# Side-chain changes in a minibinder against a pyridoxamine 5'-phosphate oxidase family protein

The target was a pyridoxamine 5'-phosphate oxidase family protein from an unclassified Atopobium.

Target sequence: MIRKDRQIKDVMALKGLLDACNVMHIGLSSDNGDPYVVPVSFGYKWDAALPSLYFHGASVGQKSSLLVNGARVCVEFDRFIRYDELQHGITARYQSLVGYGSVDVLTSYTDKAAALSYICLHCGYKKFNPTSCESLSDVMVWRINLDHLDGKQNLRSLS

Starting binder sequence: NSFEEIIQAFQELTDPTEESLKDMLEFLRKRKEEAEAKMKNNEEAVIEYAFLDRMESDVTFMLRYGGYSYFFRGLR

A model of the two together, with the target as the first chain:
Amino acid sequence: MIRKDRQIKDVMALKGLLDACNVMHIGLSSDNGDPYVVPVSFGYKWDAALPSLYFHGASVGQKSSLLVNGARVCVEFDRFIRYDELQHGITARYQSLVGYGSVDVLTSYTDKAAALSYICLHCGYKKFNPTSCESLSDVMVWRINLDHLDGKQNLRSLS
Amino acid sequence: NSFEEIIQAFQELTDPTEESLKDMLEFLRKRKEEAEAKMKNNEEAVIEYAFLDRMESDVTFMLRYGGYSYFFRGLR
Repeated sequence: MIRKDRQIKDVMALKGLLDACNVMHIGLSSDNGDPYVVPVSFGYKWDAALPSLYFHGASVGQKSSLLVNGARVCVEFDRFIRYDELQHGITARYQSLVGYGSVDVLTSYTDKAAALSYICLHCGYKKFNPTSCESLSDVMVWRINLDHLDGKQNLRSLS
Repeated sequence: NSFEEIIQAFQELTDPTEESLKDMLEFLRKRKEEAEAKMKNNEEAVIEYAFLDRMESDVTFMLRYGGYSYFFRGLR
């Protein structure tokens, strides 16, 4: 049986959960078929039906070799709240988001600067001081354009 | 500076109403136009525009869906 009672249907609740999360887990397909999951700090902008997500990293490594233009990725966010005791067992109270989308590698100064601004704002950086153009050329910055987003939760009953 | 001003205004929006969100939206849109006019000759204005654009998107979201309990996290 599908647990439809756990689906997050309210778009403001989805946005609120995204706002409460510090870490994005990115699921990738590695070259040998193994799933690869990497945690990153992130930012986002939500001005369409689904958000665009942004993160940055080093120019070399397994992450950067897999995150090419058009790559399909899964993203996951979650909050664990607590375990509750029920009459016949224990249940976890939680919230989660799972999404799918395609990667863009950002190359222009304007795109990188915007993405880094979104990331810093989400991470709570109180003094944003963008690096020079030369510093931006050394930073890898990615955008994930989501085309699917599902929220699930198990919260205490409201009634 | 103008960036700190914007952040402070957003942080002070602790109990938003439809009216206060519309006032904030007008403020953000005006500041976006000012930043956009400077972008050709000022790289800092590109950063200001991006922040203003993101904040505008949050306020528009709140007005469209009526949810005022989730503010932009980085400004708390």

All structures and outcomes described here came from computational prediction, not measurement, and may not hold for real binding.

1. The Phe72Pro form was predicted to perform better against the target than the starting design, and was carried forward. Neither residue at this binder loop position made a steady target contact. Elsewhere, binder Tyr70 came to rest on target Met12, while binder Ile47 lost its packing against target Ala113. Proline may have helped indirectly by restricting the loop.

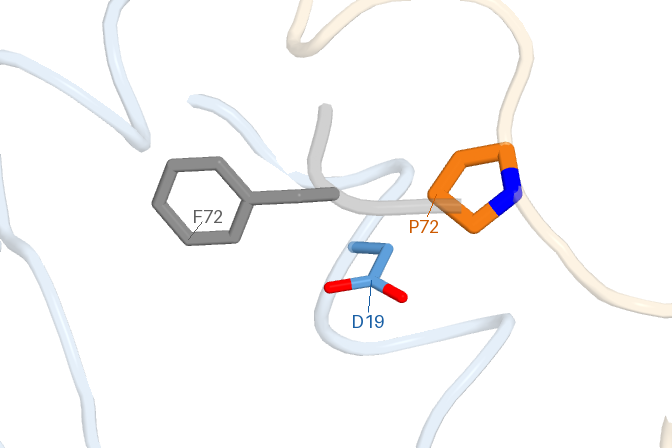
Phe72Pro near target Asp19, with the old binder laid onto the new pose, the old side chain gray, the new one orange and target residues blue. Only one of the repeated predictions is pictured each time, with dashes for its possible hydrogen bonds; a bond that most other predictions lack is treated as absent in the text.

2. Following Arg54Tyr+Tyr70Phe+Leu75Asn, the binder was expected to bind far less tightly than the best design so far, and the changes were dropped. The variant could not be placed reliably on the target. Arg54, in the binder's third helix, had hydrogen-bonded to target Tyr44 and packed against Tyr44, Lys45, Tyr118 and Leu121. A rigid ring may have fitted this site poorly, although the two loop changes could also have contributed.

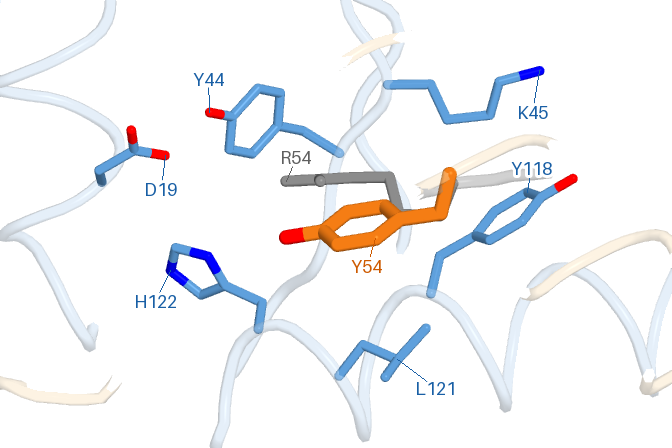
Arg54Tyr with target Asp19, Tyr44, Lys45, Tyr118, Leu121 and His122.

3. With Ile47Tyr+Phe61Gln+Tyr70Leu, the binder was modelled as binding far more weakly, and it was discarded. No dependable bound arrangement emerged. In the third helix, Ile47 had only grazed the target, whereas Phe61 had lain against target Val11, Met12, Lys15 and Trp46. Polar glutamine plausibly suited that largely hydrophobic patch less well, but its effect could not be separated from the added bulk at 47 or the lost ring at 70.

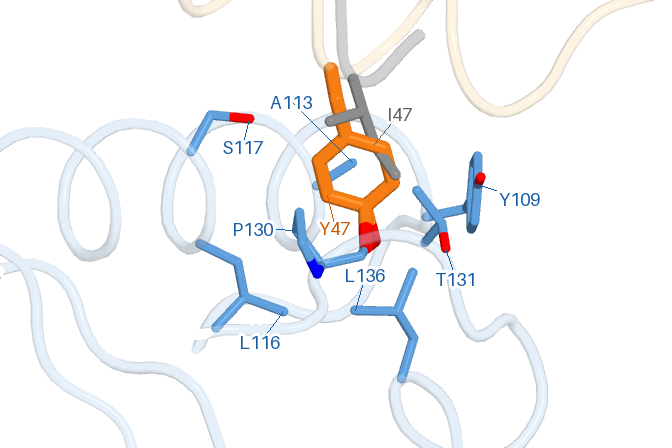
Ile47Tyr with target Tyr109, Ala113, Leu116, Ser117 and Pro130.

4. The Asn42Ser variant was predicted to bind much like the best design so far, and was not retained. One small polar residue replaced another in the loop before the binder's third helix, and neither engaged the target consistently.

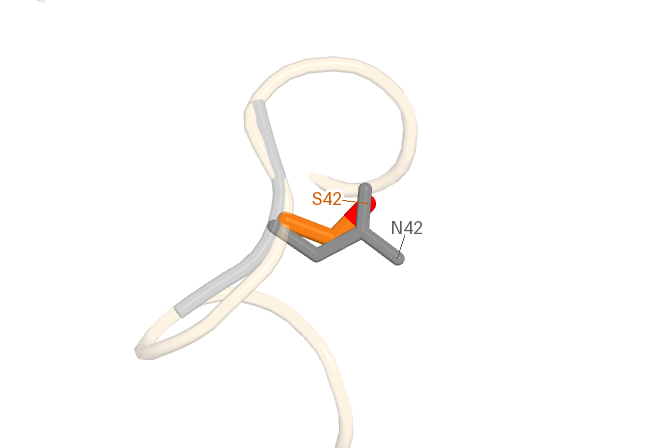
Asn42Ser, with no target residue close enough to be drawn.

5. The binder with Ile47Val+Ser57Tyr was a far weaker predicted hit than the best design so far, and was set aside. Its position on the target was uncertain. Ser57, in the third helix, had packed against target Lys45 and hydrogen-bonded to Asp47 and the backbone of Trp46. Such a close approach probably left little room for tyrosine, a likelier cause than trimming the marginal Ile47, though neither change was tested alone.

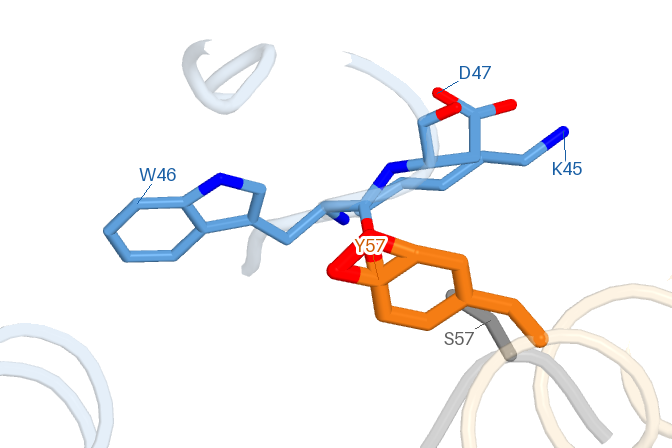
Ser57Tyr with target Lys45, Trp46 and Asp47.

6. Computed binding strength for the Gln11Trp+Met39Arg variant was higher than for the best design so far, and both changes were kept. In the binder's first helix, Gln11 had merely brushed the target, but Trp11 packed against target Leu121, Gly124 and Lys126, its broad ring apparently covering nonpolar surface that glutamine could not. Arg39, in the second helix, just reached target Thr110. Binder Asp53 also gained packing on target Lys45, while binder Tyr70 left target Met12. The credit belonged to the pair.

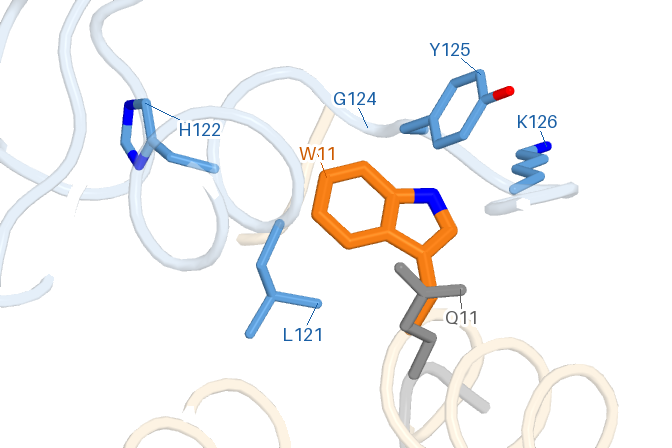
Gln11Trp with target Leu121, His122, Gly124, Tyr125 and Lys126.

7. Against the target, the Tyr65His form was predicted to outperform the best design so far, and replaced it. The smaller ring in the third helix packed on target Val11 and Met12 just as tyrosine had, so local contacts did not explain the gain. Farther away, binder Gln8 acquired a hydrogen bond and packing with target Lys126, and binder Asp53 lost its packing on target Lys45.

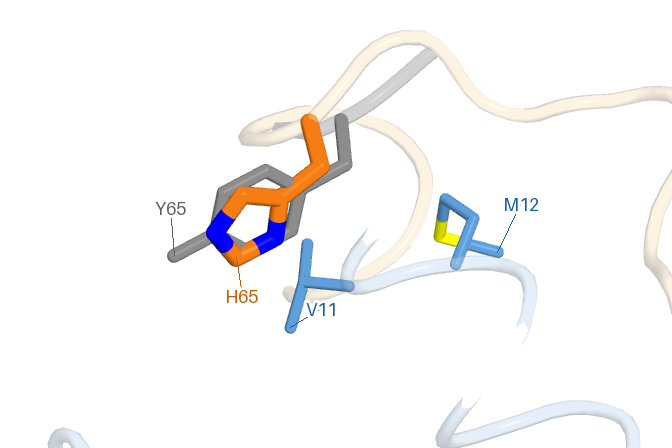
Tyr65His with target Val11 and Met12.

8. Following Val46Ala+Ala50Gly+Arg54Lys, the binder was expected to bind more tightly, and all three changes were carried forward. Each made a residue of the third helix smaller. Ala46 still packed on target Tyr109, while Gly50 only skimmed target Ala114, on which alanine had rested. Lys54 kept the hydrogen bond to the backbone of target Tyr44 and the packing on Tyr44, Tyr118 and Leu121, but gave up the bond to the Tyr44 side chain and lay near the like charge of Lys15.

   Elsewhere, binder Arg39 now packed on target Thr110 and hydrogen-bonded to its backbone, binder Glu4 met target Lys127, and binder Asp58 no longer lay close to the like charge of target Asp19. Some packing by binder Ile47 and Phe51 was lost. The reduced bulk may have let the helices settle more favorably, but no single change could be credited.

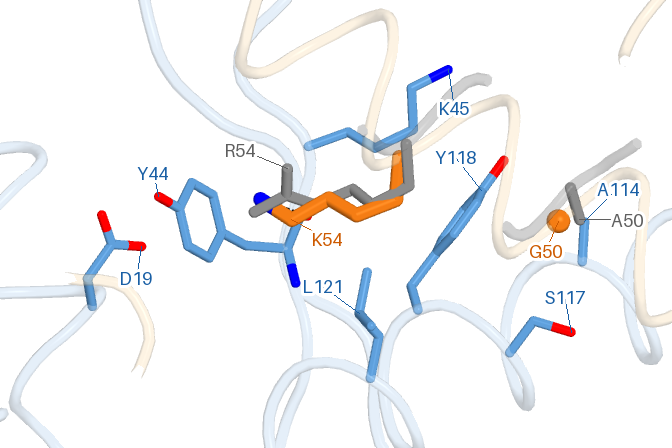
Arg54Lys and Ala50Gly with target Tyr44, Lys45, Ala114, Ser117, Tyr118 and Leu121.

9. With Gly74Gln, the binder was modelled as binding about as strongly as before, and the change was not adopted. This position in the binder's C-terminal loop had no lasting target contact with or without a side chain.

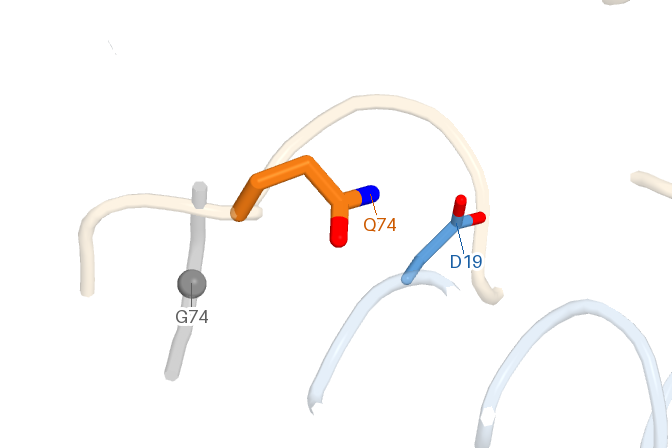
Gly74Gln near target Asp19.

10. The Glu43Lys variant was essentially no different from the best design so far in predicted binding, and was not kept. Lysine, early in the third helix, preserved the packing on target Tyr109 and also touched Glu134, while binder Tyr70 reached target Gly16. The tolerance of charge reversal suggested that the aliphatic stem shared by glutamate and lysine mattered more than the charged tip.

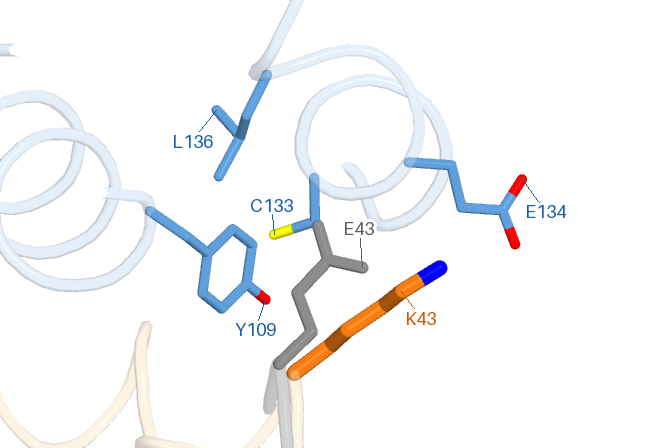
Glu43Lys with target Tyr109, Cys133, Glu134 and Leu136.

11. The binder with Asp58Leu was a far weaker predicted hit than the best design so far, and was rejected. The model found no convincing placement for it. Asp58, in the third helix, had packed against target Lys15 and formed a salt bridge with it. Leucine presumably left that positive charge without a partner, close to the binder's own Lys54. As the only change, it tied the loss directly to this position.

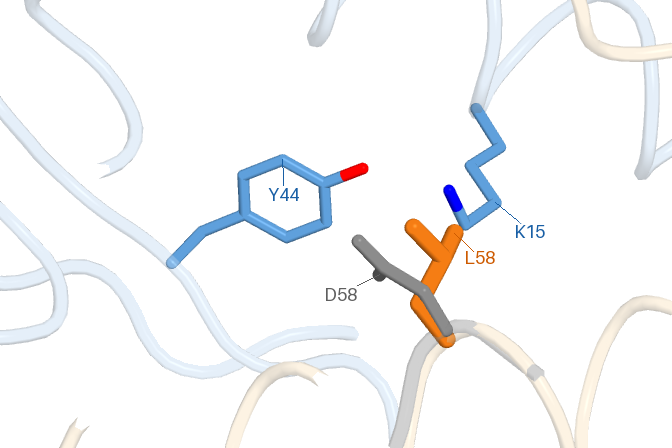
Asp58Leu with target Lys15 and Tyr44, the variant laid onto the earlier design's pose.

12. Computed binding strength for the Ile7Asp+Asn42His+Gly67Ile variant was far lower than for the best design so far, and it was abandoned. Ile7, in the first helix, had packed on target Lys126, which aspartate scarcely reached despite its opposite charge. Binder Glu4 and Gln8 also lost their contacts with that lysine. Loop positions 42 and 67 had little target contact before or after. The loss of a hydrophobic surface for the lysine's stem was a plausible cause, though the loop changes may have affected the fold.

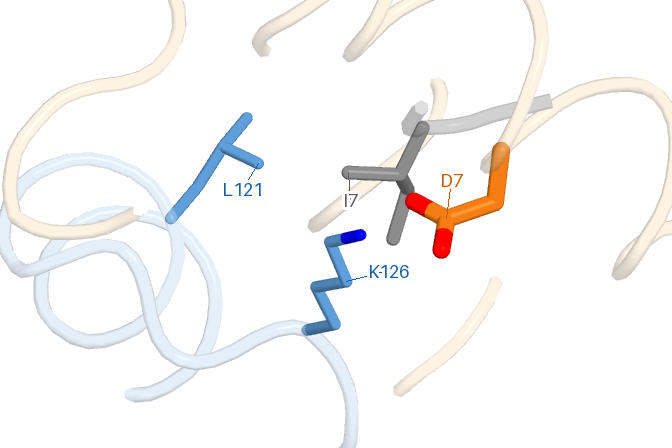
Ile7Asp with target Leu121 and Lys126.

13. The Arg39Phe+Lys54Leu+Phe61Leu form was predicted to perform far worse against the target than the best design so far, and was dropped. Phe39 still packed on target Thr110 and Leu54 on target Tyr118 and Leu121, but neither could donate the hydrogen bonds previously made to the backbones of target Thr110 and Tyr44. Leu61 kept the same partners as phenylalanine. Binder Glu4 and Gln8 again came away from target Lys126, and new hydrogen bonds from binder Ser57 and Arg73 did not compensate. Packing alone seemed insufficient at 39 and 54, although the changes were not separated.

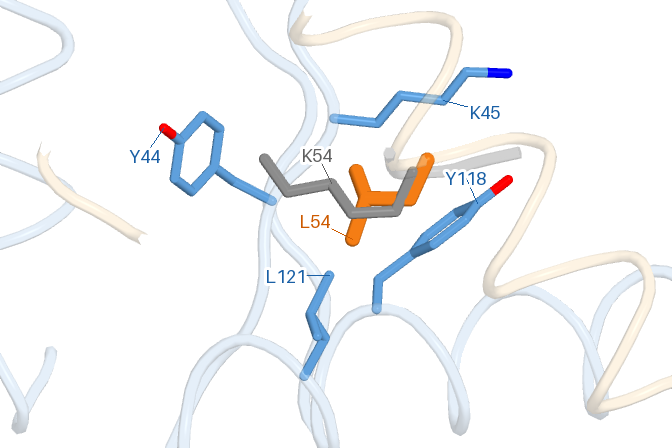
Lys54Leu with target Tyr44, Lys45, Tyr118 and Leu121.

14. Following Lys40Asp+Gly66Lys+Arg73Pro, the binder was expected to bind about as tightly as the best design so far, which was retained. All three positions lay in binder loops. Asp40 stayed at the fringe of target Thr110 and Tyr109, Lys66 found no steady partner, and Pro73 packed on target Gly124 without evident net benefit.

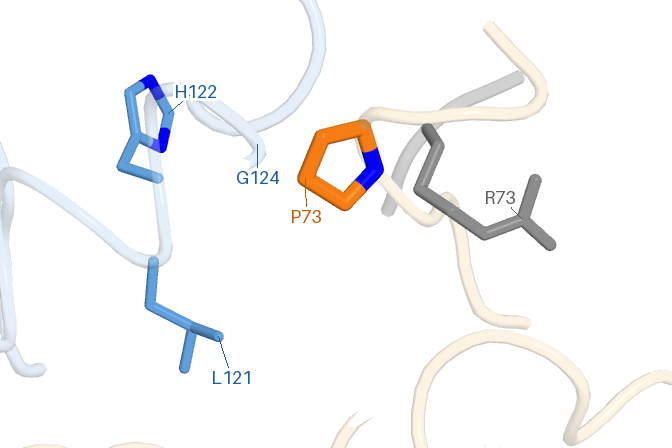
Arg73Pro with target Leu121, His122 and Gly124.

15. With Glu12Asn+Gly74Gln, the binder was modelled as binding roughly as strongly as before, and neither change was kept. Position 12 in the first helix, although next to Trp11, made no regular target contact with either side chain, and Gln74 again made none.

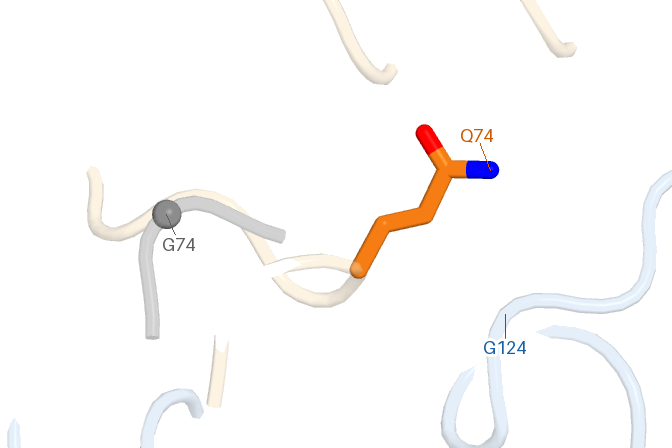
Gly74Gln near target Gly124, with the old binder laid onto the new pose.

16. The Leu75Tyr variant was predicted to be about equal in binding to the best design so far, and was not taken up. Neither side chain held on to the target from the binder's C-terminal loop, so the larger ring apparently had nothing to pack against.

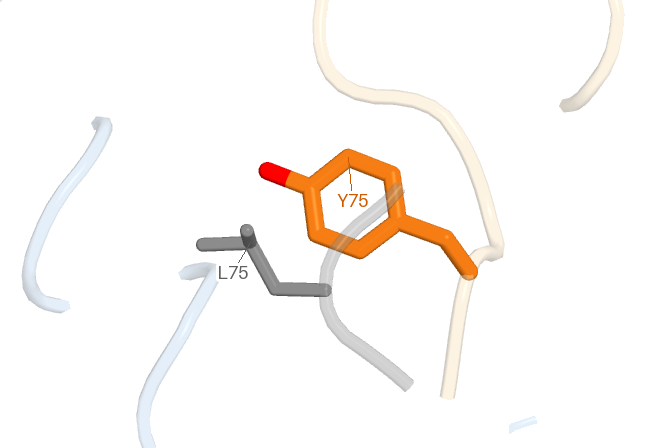
Leu75Tyr, with the old binder laid onto the new pose and no target residue close enough to be drawn.

17. The binder with Arg39Gly was a weaker predicted hit than the best design so far, and arginine was retained. Glycine removed both the packing on target Thr110 and the hydrogen bond to its backbone. Binder Ala46 also parted from target Tyr109, and binder Asp53 lost its packing on target Tyr118. This isolated change suggested that arginine secured one end of the interface, although glycine may also have loosened the second helix.

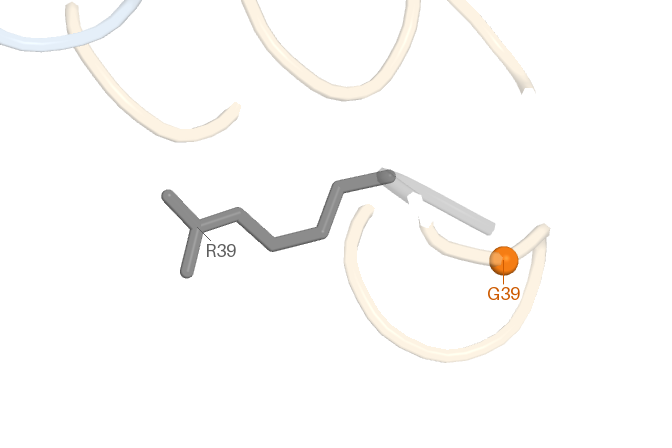
Arg39Gly, with the old binder laid onto the new pose and no target residue close enough to be drawn.

18. Computed binding strength for the Arg39Glu+Asp53Tyr+Phe61Val variant was far lower than for the best design so far, and it was discarded. No trustworthy complex was obtained. Asp53, in the third helix, had formed a salt bridge with target Lys45 and a hydrogen bond with target Tyr118. Tyrosine lacked its charge, glutamate at 39 could not donate to the backbone of target Thr110, and valine offered less surface than Phe61. Any of these might have contributed.

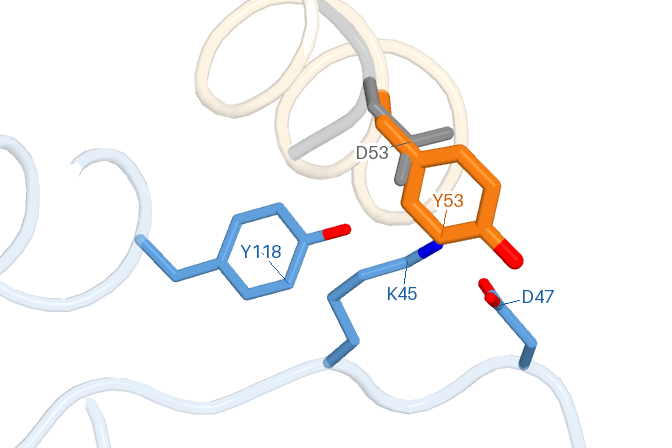
Asp53Tyr with target Lys45, Asp47 and Tyr118, the variant laid onto the earlier design's pose.

The best design overall was variant 8, which carried Gln11Trp+Met39Arg+Val46Ala+Ala50Gly+Arg54Lys+Tyr65His+Phe72Pro. It was predicted to bind far better than the starting design, with a confidently modelled interface.

Final binder sequence: NSFEEIIQAFWELTDPTEESLKDMLEFLRKRKEEAEAKRKNNEEAAIEYGFLDKMESDVTFMLRHGGYSYFPRGLR

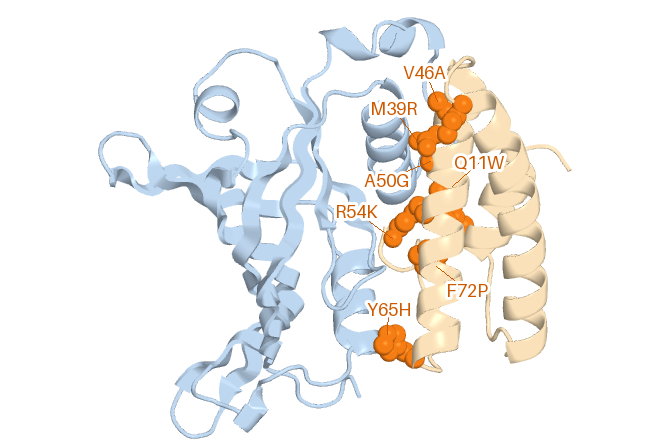
The whole final complex, with the target pale blue, the binder pale orange and side chains that differ from the start as orange spheres.

The predictions favored an interface carried by the binder's third helix, with aspartates at 58 and 53 facing target Lys15 and Lys45. Between them, position 54 suited a long, flexible donor to the backbone of target Tyr44, with a small polar residue nearby at 57. Rings at 61 and 65 covered target Val11 and Met12, Phe51 lay on target Leu121, and small residues were accommodated at 46 and 50. On the flanks, the favored design placed Ile7, Gln8 and Trp11 around target Lys126, and Arg39 against target Thr110.

Among single changes, the predictions argued against replacing Asp58 with leucine or Arg39 with glycine. Combined changes warned, less conclusively, against tyrosine or leucine at 54, bulk at 53 or 57, a non-aromatic residue at 61 and aspartate at 7. Charge reversal at 43 and most changes to loop residues with no steady target contact offered little predicted gain, with proline at 72 the exception.